Mutating a minibinder against a Xanthomonas two-component regulatory protein

The surface our binder covered, on a two-component system regulatory protein from Xanthomonas, ran across helices, a strand and their neighbouring loops. It offered aromatic and other hydrophobic side chains, with charged residues among them. The binder was a 77-residue miniprotein that faced it mainly with four strands. Every structure and outcome here came from a prediction model, not from measurement, and real binding may differ.

The target sequence, possibly one domain of the full protein, was: MRAVLLGATGRDLDLTQVEFRLLRTLCAAPGRVYSREQLMDHVYVDHRIVTDRTVDSHIKNLRRKLAEVGGEEWVRSVYGVGYRFEYLATEA

The starting binder was: PEKEAAEILKEIVKELEKGKNFDEIAKEYGLDPKKSRYYYDEDSGEYLFIFPYKKQVLLSFIDKNGEYTYVIPKRKQ

Modelled complex:
């Protein structure tokens, strides 16, 4: 079971757990603007070290990795407020 | 609509859990392995798939209970 996660090639996205949690949070309510504090609340669940890097820094790295699939503009900055995920149409 | 994608992804999860290589699975299902990515989050037990589908890109999540959700991101100028 665990070997599948480590041995699976083609998983090339190479997200950190922080980056995945940020993406998952934003995608769970597409279009909603999350403040940096709200995003940090979702990241702190397991005592990940965020003090070395801000939410802004994690988002920058997430955007860079999403660029591999053409997604660097999916997460939008809302200046003075926070971040949101831009979606094309309605979803679940 | 995207129900077909959801069924395909659930089959893909089953094959991943059997230890099959994702590049081989992608070829079997006609996904371009260069433009398709997957990530498994050990903490939540969720899968993320990102792949081109019908001229769009589909971000698909399958949680530990097998529930499927997806987002089609907006392509902005």
């Amino acid at each position: 079971m665990r070997a599948v996660l480590l041995g699976a090639t083609g998983r090339d996205l190479d997200l950190t757990q922080v980056e995945f949690r940020l993406l998952r949070t934003l995608c769970a309510a597409p279009g909603r603007v999350y403040s940096r504090e709200q995003l940090m609340d979702h990241v702190y669940v397991d005592h990940r070290i965020v003090t070395d890097r801000t939410v802004d820094s994690h988002i920058k790295n997430l955007r860079r990795k999403l660029a591999e699939v053409g997604g660097e503009e999916w997460v939008r900055s809302v200046y003075g407020v926070g971040y949101r995920f831009e979606y094309l149409a309605t979803e679940a | 609509p995207e129900k077909e994608a959801a069924e395909i992804l659930k089959e893909i999860v089953k094959e991943l859990e059997k230890g099959k290589n994702f590049d081989e699975i992608a070829k079997e299902y006609g996904l371009d392995p260069k433009k398709s990515r997957y990530y498994y989050d050990e903490d939540s037990g969720e899968y993320l798939f990102i792949f081109p589908y019908k001229k769009q890109v589909l971000l698909s999540f399958i949680d530990k209970n097998g529930e499927y959700t997806y987002v089609i991101p907006k392509r902005k100028q």

A script made each candidate by mutating the baseline, the most favored design at that point.

The first candidate carried Leu16Met and Arg37Leu, which, per the model, probably lowered affinity. On the binder's first strand, Arg37 had lain against target Arg11, Leu13 and Val69 and formed a salt bridge with Glu68. Leucine kept the three contacts but had no charge for the bridge, a plausible cause of the loss. Met16, in the first helix, only grazed the target. Neither mutation was kept.

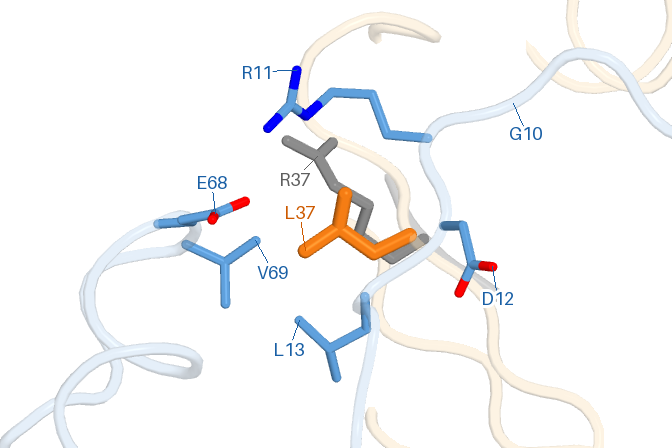
Arg37Leu is shown near target Arg11, Leu13, Glu68 and Val69, with the old side chain gray, the new one orange and target residues blue. Only one of the repeated predictions is pictured each time, with dashes for its possible hydrogen bonds; the text counts only contacts that most of the models share.

With Glu46Lys and Val57Glu, binding would probably have been severely compromised. Glu46, on the binder's second strand, had formed a salt bridge with target Arg24, and Val57, on the third, had rested against target Trp74. The model could not place this candidate reliably, and it was dropped. Lysine facing arginine could have been responsible, as could a carboxylate in a hydrophobic contact.

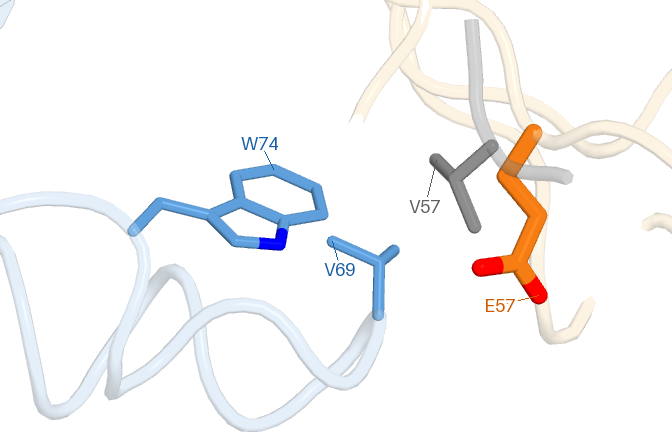
Val57Glu is overlaid on the baseline's pose, beside target Val69 and Trp74.

Computationally, the binder carrying Tyr70Phe bound comparably to the baseline. This fourth-strand tyrosine had only brushed target Glu91, and phenylalanine found no lasting partner. The hydroxyl apparently contributed little, and the baseline stood.

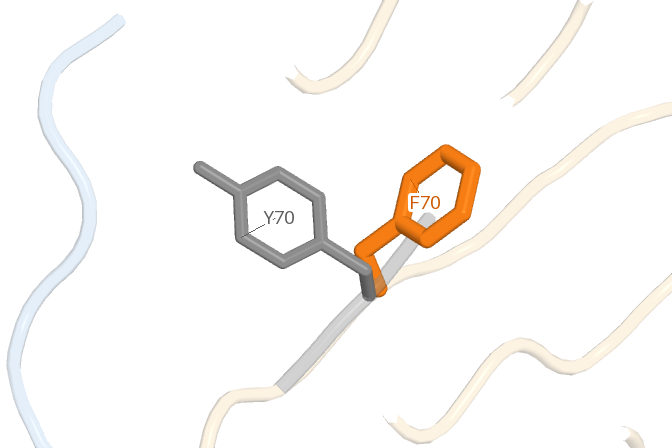
Tyr70Phe is shown with no target residue near enough to draw.

When Phe61Glu was introduced, the predicted complex was far weaker. From the third strand, the binder's phenylalanine had nestled against Phe20, Arg24 and Cys27 on a target helix. With glutamate, no dependable pose emerged, probably because a broad nonpolar ring had given way to a charge that is costly to take out of water. Phe61 stayed.

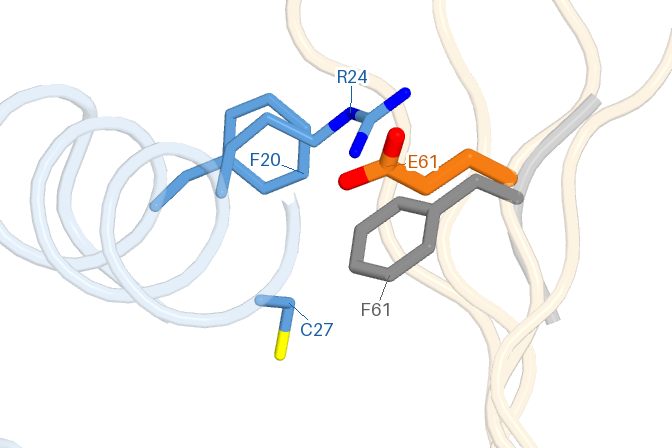
Phe61Glu is overlaid on the baseline's pose, beside target Phe20, Arg24 and Cys27.

The binder was next modified through Thr69Glu and Tyr70His, both on the fourth strand, and its predicted affinity held about steady. Glu69 turned a glancing contact with target Arg24 into a salt bridge, while His70 lost a faint touch on target Glu91. Perhaps the bridge added little because binder Glu46 already paired with that arginine. Neither mutation was retained.

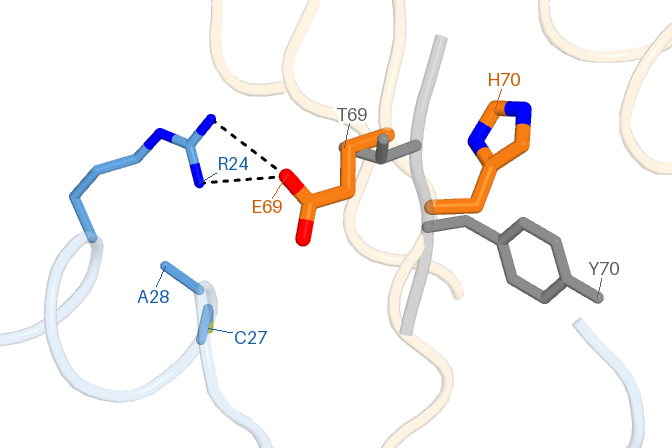
Thr69Glu and Tyr70His are shown with target Arg24, Cys27 and Ala28.

Incorporating Tyr39Phe and Glu46Lys was predicted to reduce affinity sharply. Binder Tyr39, on the first strand, had leaned on target Leu15 and Phe20, which phenylalanine could in principle also do, but there was no trustworthy pose to inspect. Both candidates with Lys46 had now been rejected, casting suspicion on the charge reversal opposite target Arg24, although it was never tested alone.

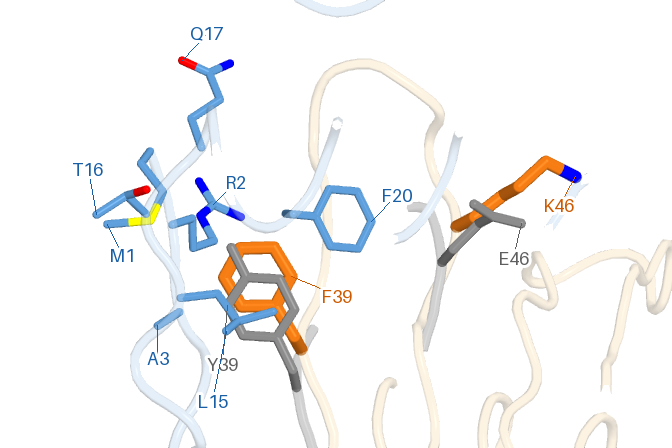
Tyr39Phe and Glu46Lys are shown with target residues including Leu15, Gln17 and Phe20.

Per the model, Glu17Lys probably left affinity about where it was. In the binder's first helix, glutamate had scarcely reached target Met1, and lysine made no consistent contact. Charge seemed to matter little this far out, and the baseline was unchanged.

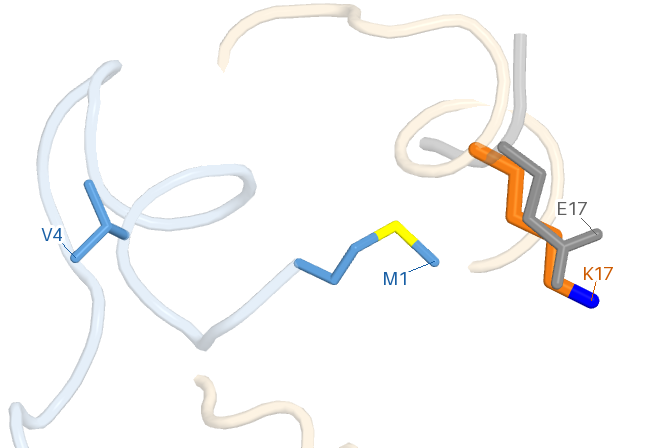
Glu17Lys is shown near target Met1 and Val4.

Had Tyr39Ser and Thr69Phe been made, binding would probably have improved, according to the model. Ser39 still contacted target Leu15 and Phe20, and its short side chain added a hydrogen bond to the backbone of Leu15. Where threonine had merely skimmed target Arg24, Phe69 spread across Arg24, Cys27 and Ala28. Elsewhere, binder Phe61 reached target Leu23, and binder Asp43 lost its salt bridge to target Arg21. The new hydrogen bond, the wider nonpolar cover or both could explain the gain. This candidate became the baseline.

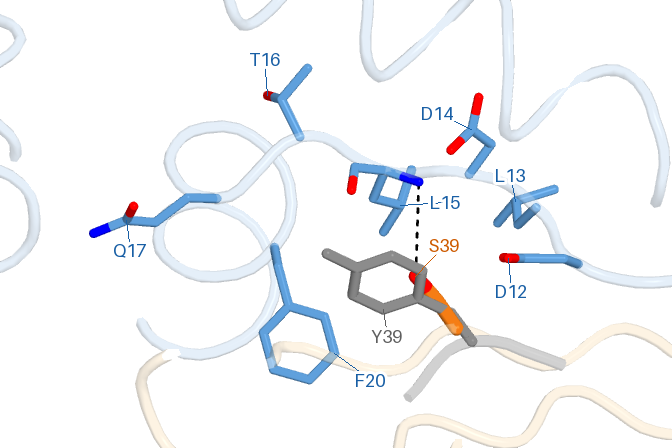
Tyr39Ser is shown with target Asp12 through Gln17, and Phe20.

Computationally, the binder carrying Lys35Phe and Pro73Trp bound less well than this new baseline. Phe35, in a loop, stayed at the fringe of the interface. On the fourth strand, Trp73 kept proline's contacts with target Trp74 and Phe85 and added Glu86 and Leu88. However, the backbone hydrogen bonds from binder Ile72 to target Leu88 and from binder Lys74 to target Glu86 disappeared. The bulky ring may have pried the backbones apart, and the pair was discarded.

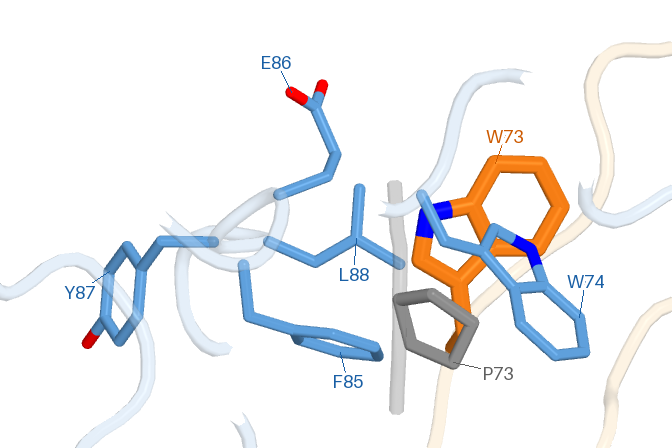
Pro73Trp is shown with target Trp74 and Phe85 through Leu88.

When Asp41Ile was introduced, the modelled complex was about as tight as before. This first-strand position still met target Phe20 and now reached Gln17, but binder Ser39 slipped off target Phe20 and binder Glu46 lay less closely against target Arg24. The gains and losses may have cancelled, and aspartate remained.

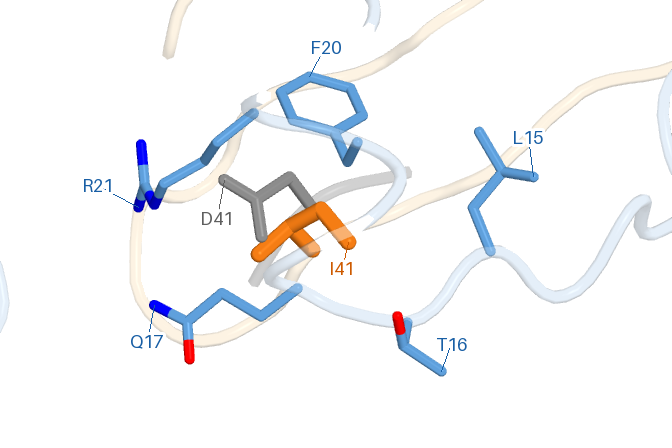
Asp41Ile is shown with target Gln17, Phe20 and Arg21.

The next modification came through Arg37Glu and Tyr38Arg, on the first strand, and predicted affinity fell steeply. Glu37 replaced a repulsion from target Arg11 with a salt bridge, but gave up Glu68 and Leu13. In the baseline, Tyr38 had hydrogen-bonded to target Thr9 and lain against Arg11 and Asp12. Arginine kept only the position's backbone bonds to Arg11 and Leu13. Binder Phe22, Asp23 and Pro33 also let go of target Arg11. The new bridge apparently could not repay these losses, and the candidate was set aside.

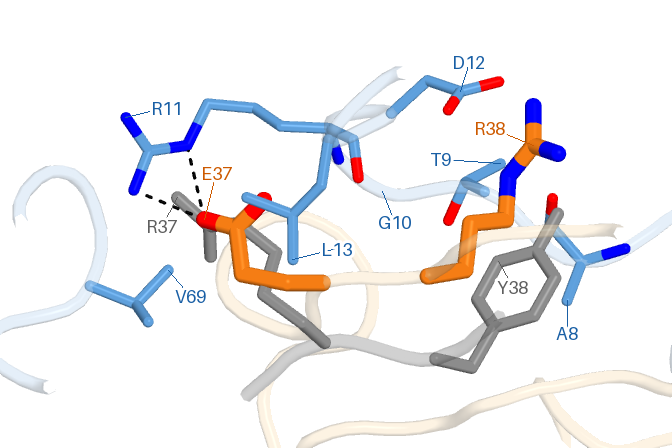
Arg37Glu and Tyr38Arg are shown with target Ala8 through Leu13, and Val69.

Incorporating the loop mutations Glu42Lys and Lys74Pro was not expected to alter affinity appreciably. Lys42 came just within reach of target Gln17. Pro74 stayed against target Glu86 and Tyr87 and added Leu88 but, having no amide hydrogen, lost the backbone bond to Glu86. That bond seemed dispensable here, though the baseline stayed as it was.

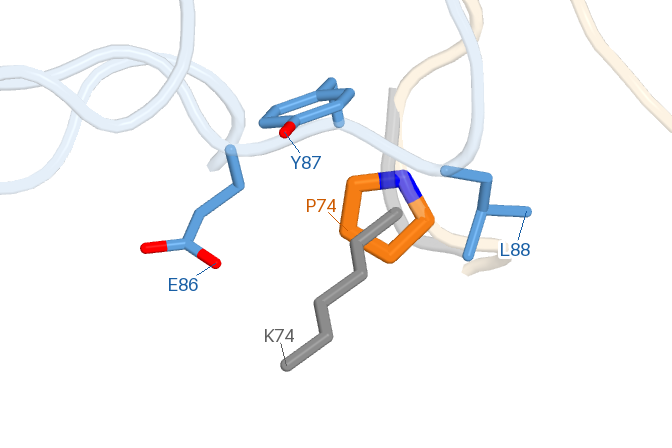
Lys74Pro is shown with target Glu86, Tyr87 and Leu88.

Per the model, Pro73Ala probably made little difference to affinity, and it was not adopted. Alanine preserved the contacts with target Trp74 and Phe85, suggesting that a small side chain sufficed. Binder Phe22, Asp23 and Pro33 again lost target Arg11, while new contacts appeared near the target's amino terminus, so those links to Arg11 did not look essential.

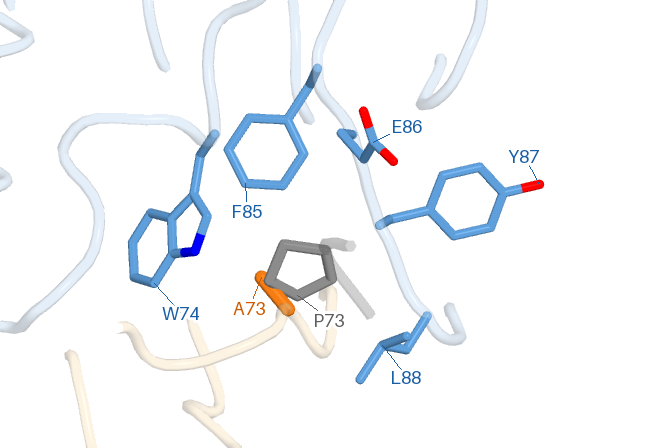
Pro73Ala is shown with target Trp74 and Phe85 through Leu88.

With Tyr38Asn and Asp41Asn, the model suggested, binding would have been compromised. Asn38 kept the backbone pairing and hydrogen-bonded to the backbone of target Gly10, but surrendered tyrosine's side-chain contacts with Thr9, Arg11 and Asp12. The same outlying links to Arg11 went too, while Asn41 still touched target Phe20. Losing the ring was a plausible cause, although losing the charge at 41 could have contributed. Neither mutation went forward.

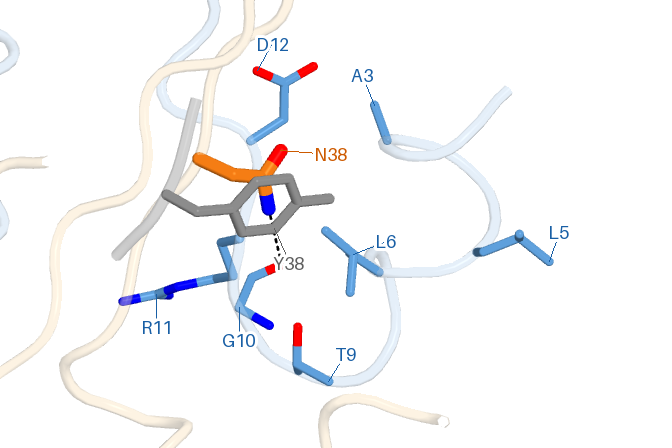
Tyr38Asn is shown with target residues including Thr9, Gly10, Arg11 and Asp12.

Computationally, the binder carrying Lys34Trp and Asp41Ser compared unfavorably with the baseline and was dropped. In a loop, Trp34 lost lysine's slight touch on target Arg11, and binder Phe22 also left that arginine. Yet Ser41 kept target Phe20, and binder Asp43 regained its bridge to target Arg21, albeit near the like charge of target Asp46. These contacts did not clearly explain the result.

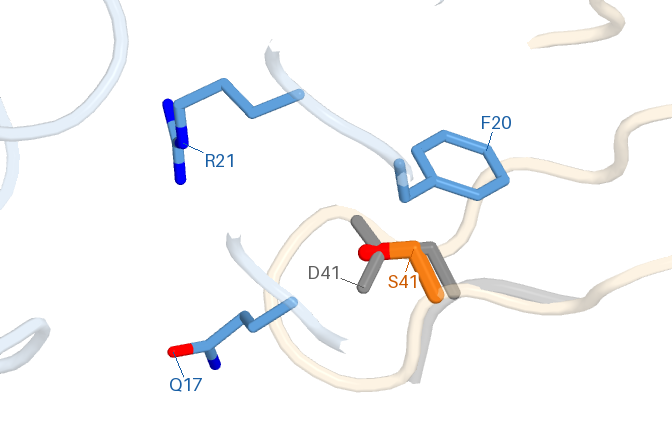
Asp41Ser is shown with target Gln17, Phe20 and Arg21.

When Ala26Ile was introduced in the binder's second helix, the predicted complex was tighter, and the mutation was kept. Alanine had made no regular contact, and isoleucine only grazed target Arg11. That arginine lost its contact with binder Phe22, and its charge no longer sat close to that of binder Arg37. Eased repulsion might have helped, but the previous candidate had shown the same shifts, so the reason remained uncertain.

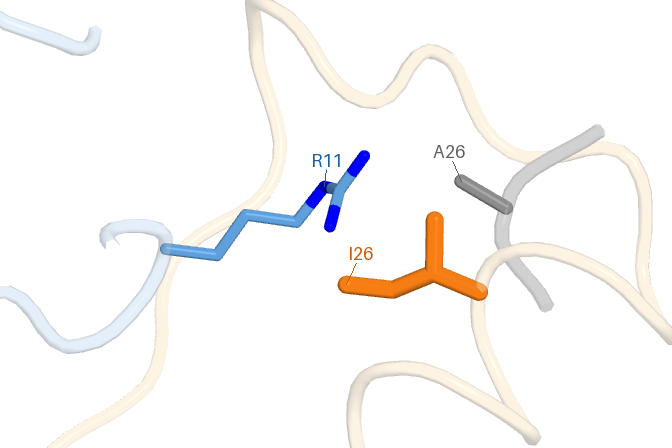
Ala26Ile is shown with target Arg11.

That candidate was the best overall. With Ala26Ile, Tyr39Ser and Thr69Phe, it was predicted to bind far better than the starting design, and its interface was modelled with confidence. Its sequence was: PEKEAAEILKEIVKELEKGKNFDEIIKEYGLDPKKSRYSYDEDSGEYLFIFPYKKQVLLSFIDKNGEYFYVIPKRKQ

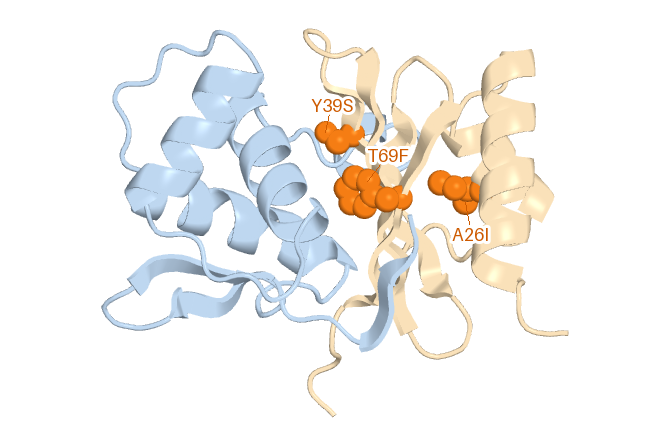
The final complex is shown with the target pale blue, the binder pale orange and the side chains changed by Ala26Ile, Tyr39Ser and Thr69Phe as orange spheres.

So what did this target want from a binder? Over the target helix bearing Phe20, Arg24 and Cys27, the predictions favored an aromatic ring at binder position 61 and, apparently, an acid at 46. They also favored, as a pair, phenylalanine at 69 and a small hydrogen-bonding serine at 39. Along the target loop around Arg11, they favored keeping binder Tyr38 and Arg37, the latter also reaching target Glu68. Against target Trp74 and Phe85, the best design used modest nonpolar side chains at 57, 59 and 73, with backbone hydrogen bonds alongside.

The clearest thing to avoid was glutamate at binder position 61. On the less direct evidence of paired mutations, the predictions also argued against lysine at 46, an acid at 57, replacing Arg37 or Tyr38, and a side chain at 73 bulky enough to disturb the backbone pairing.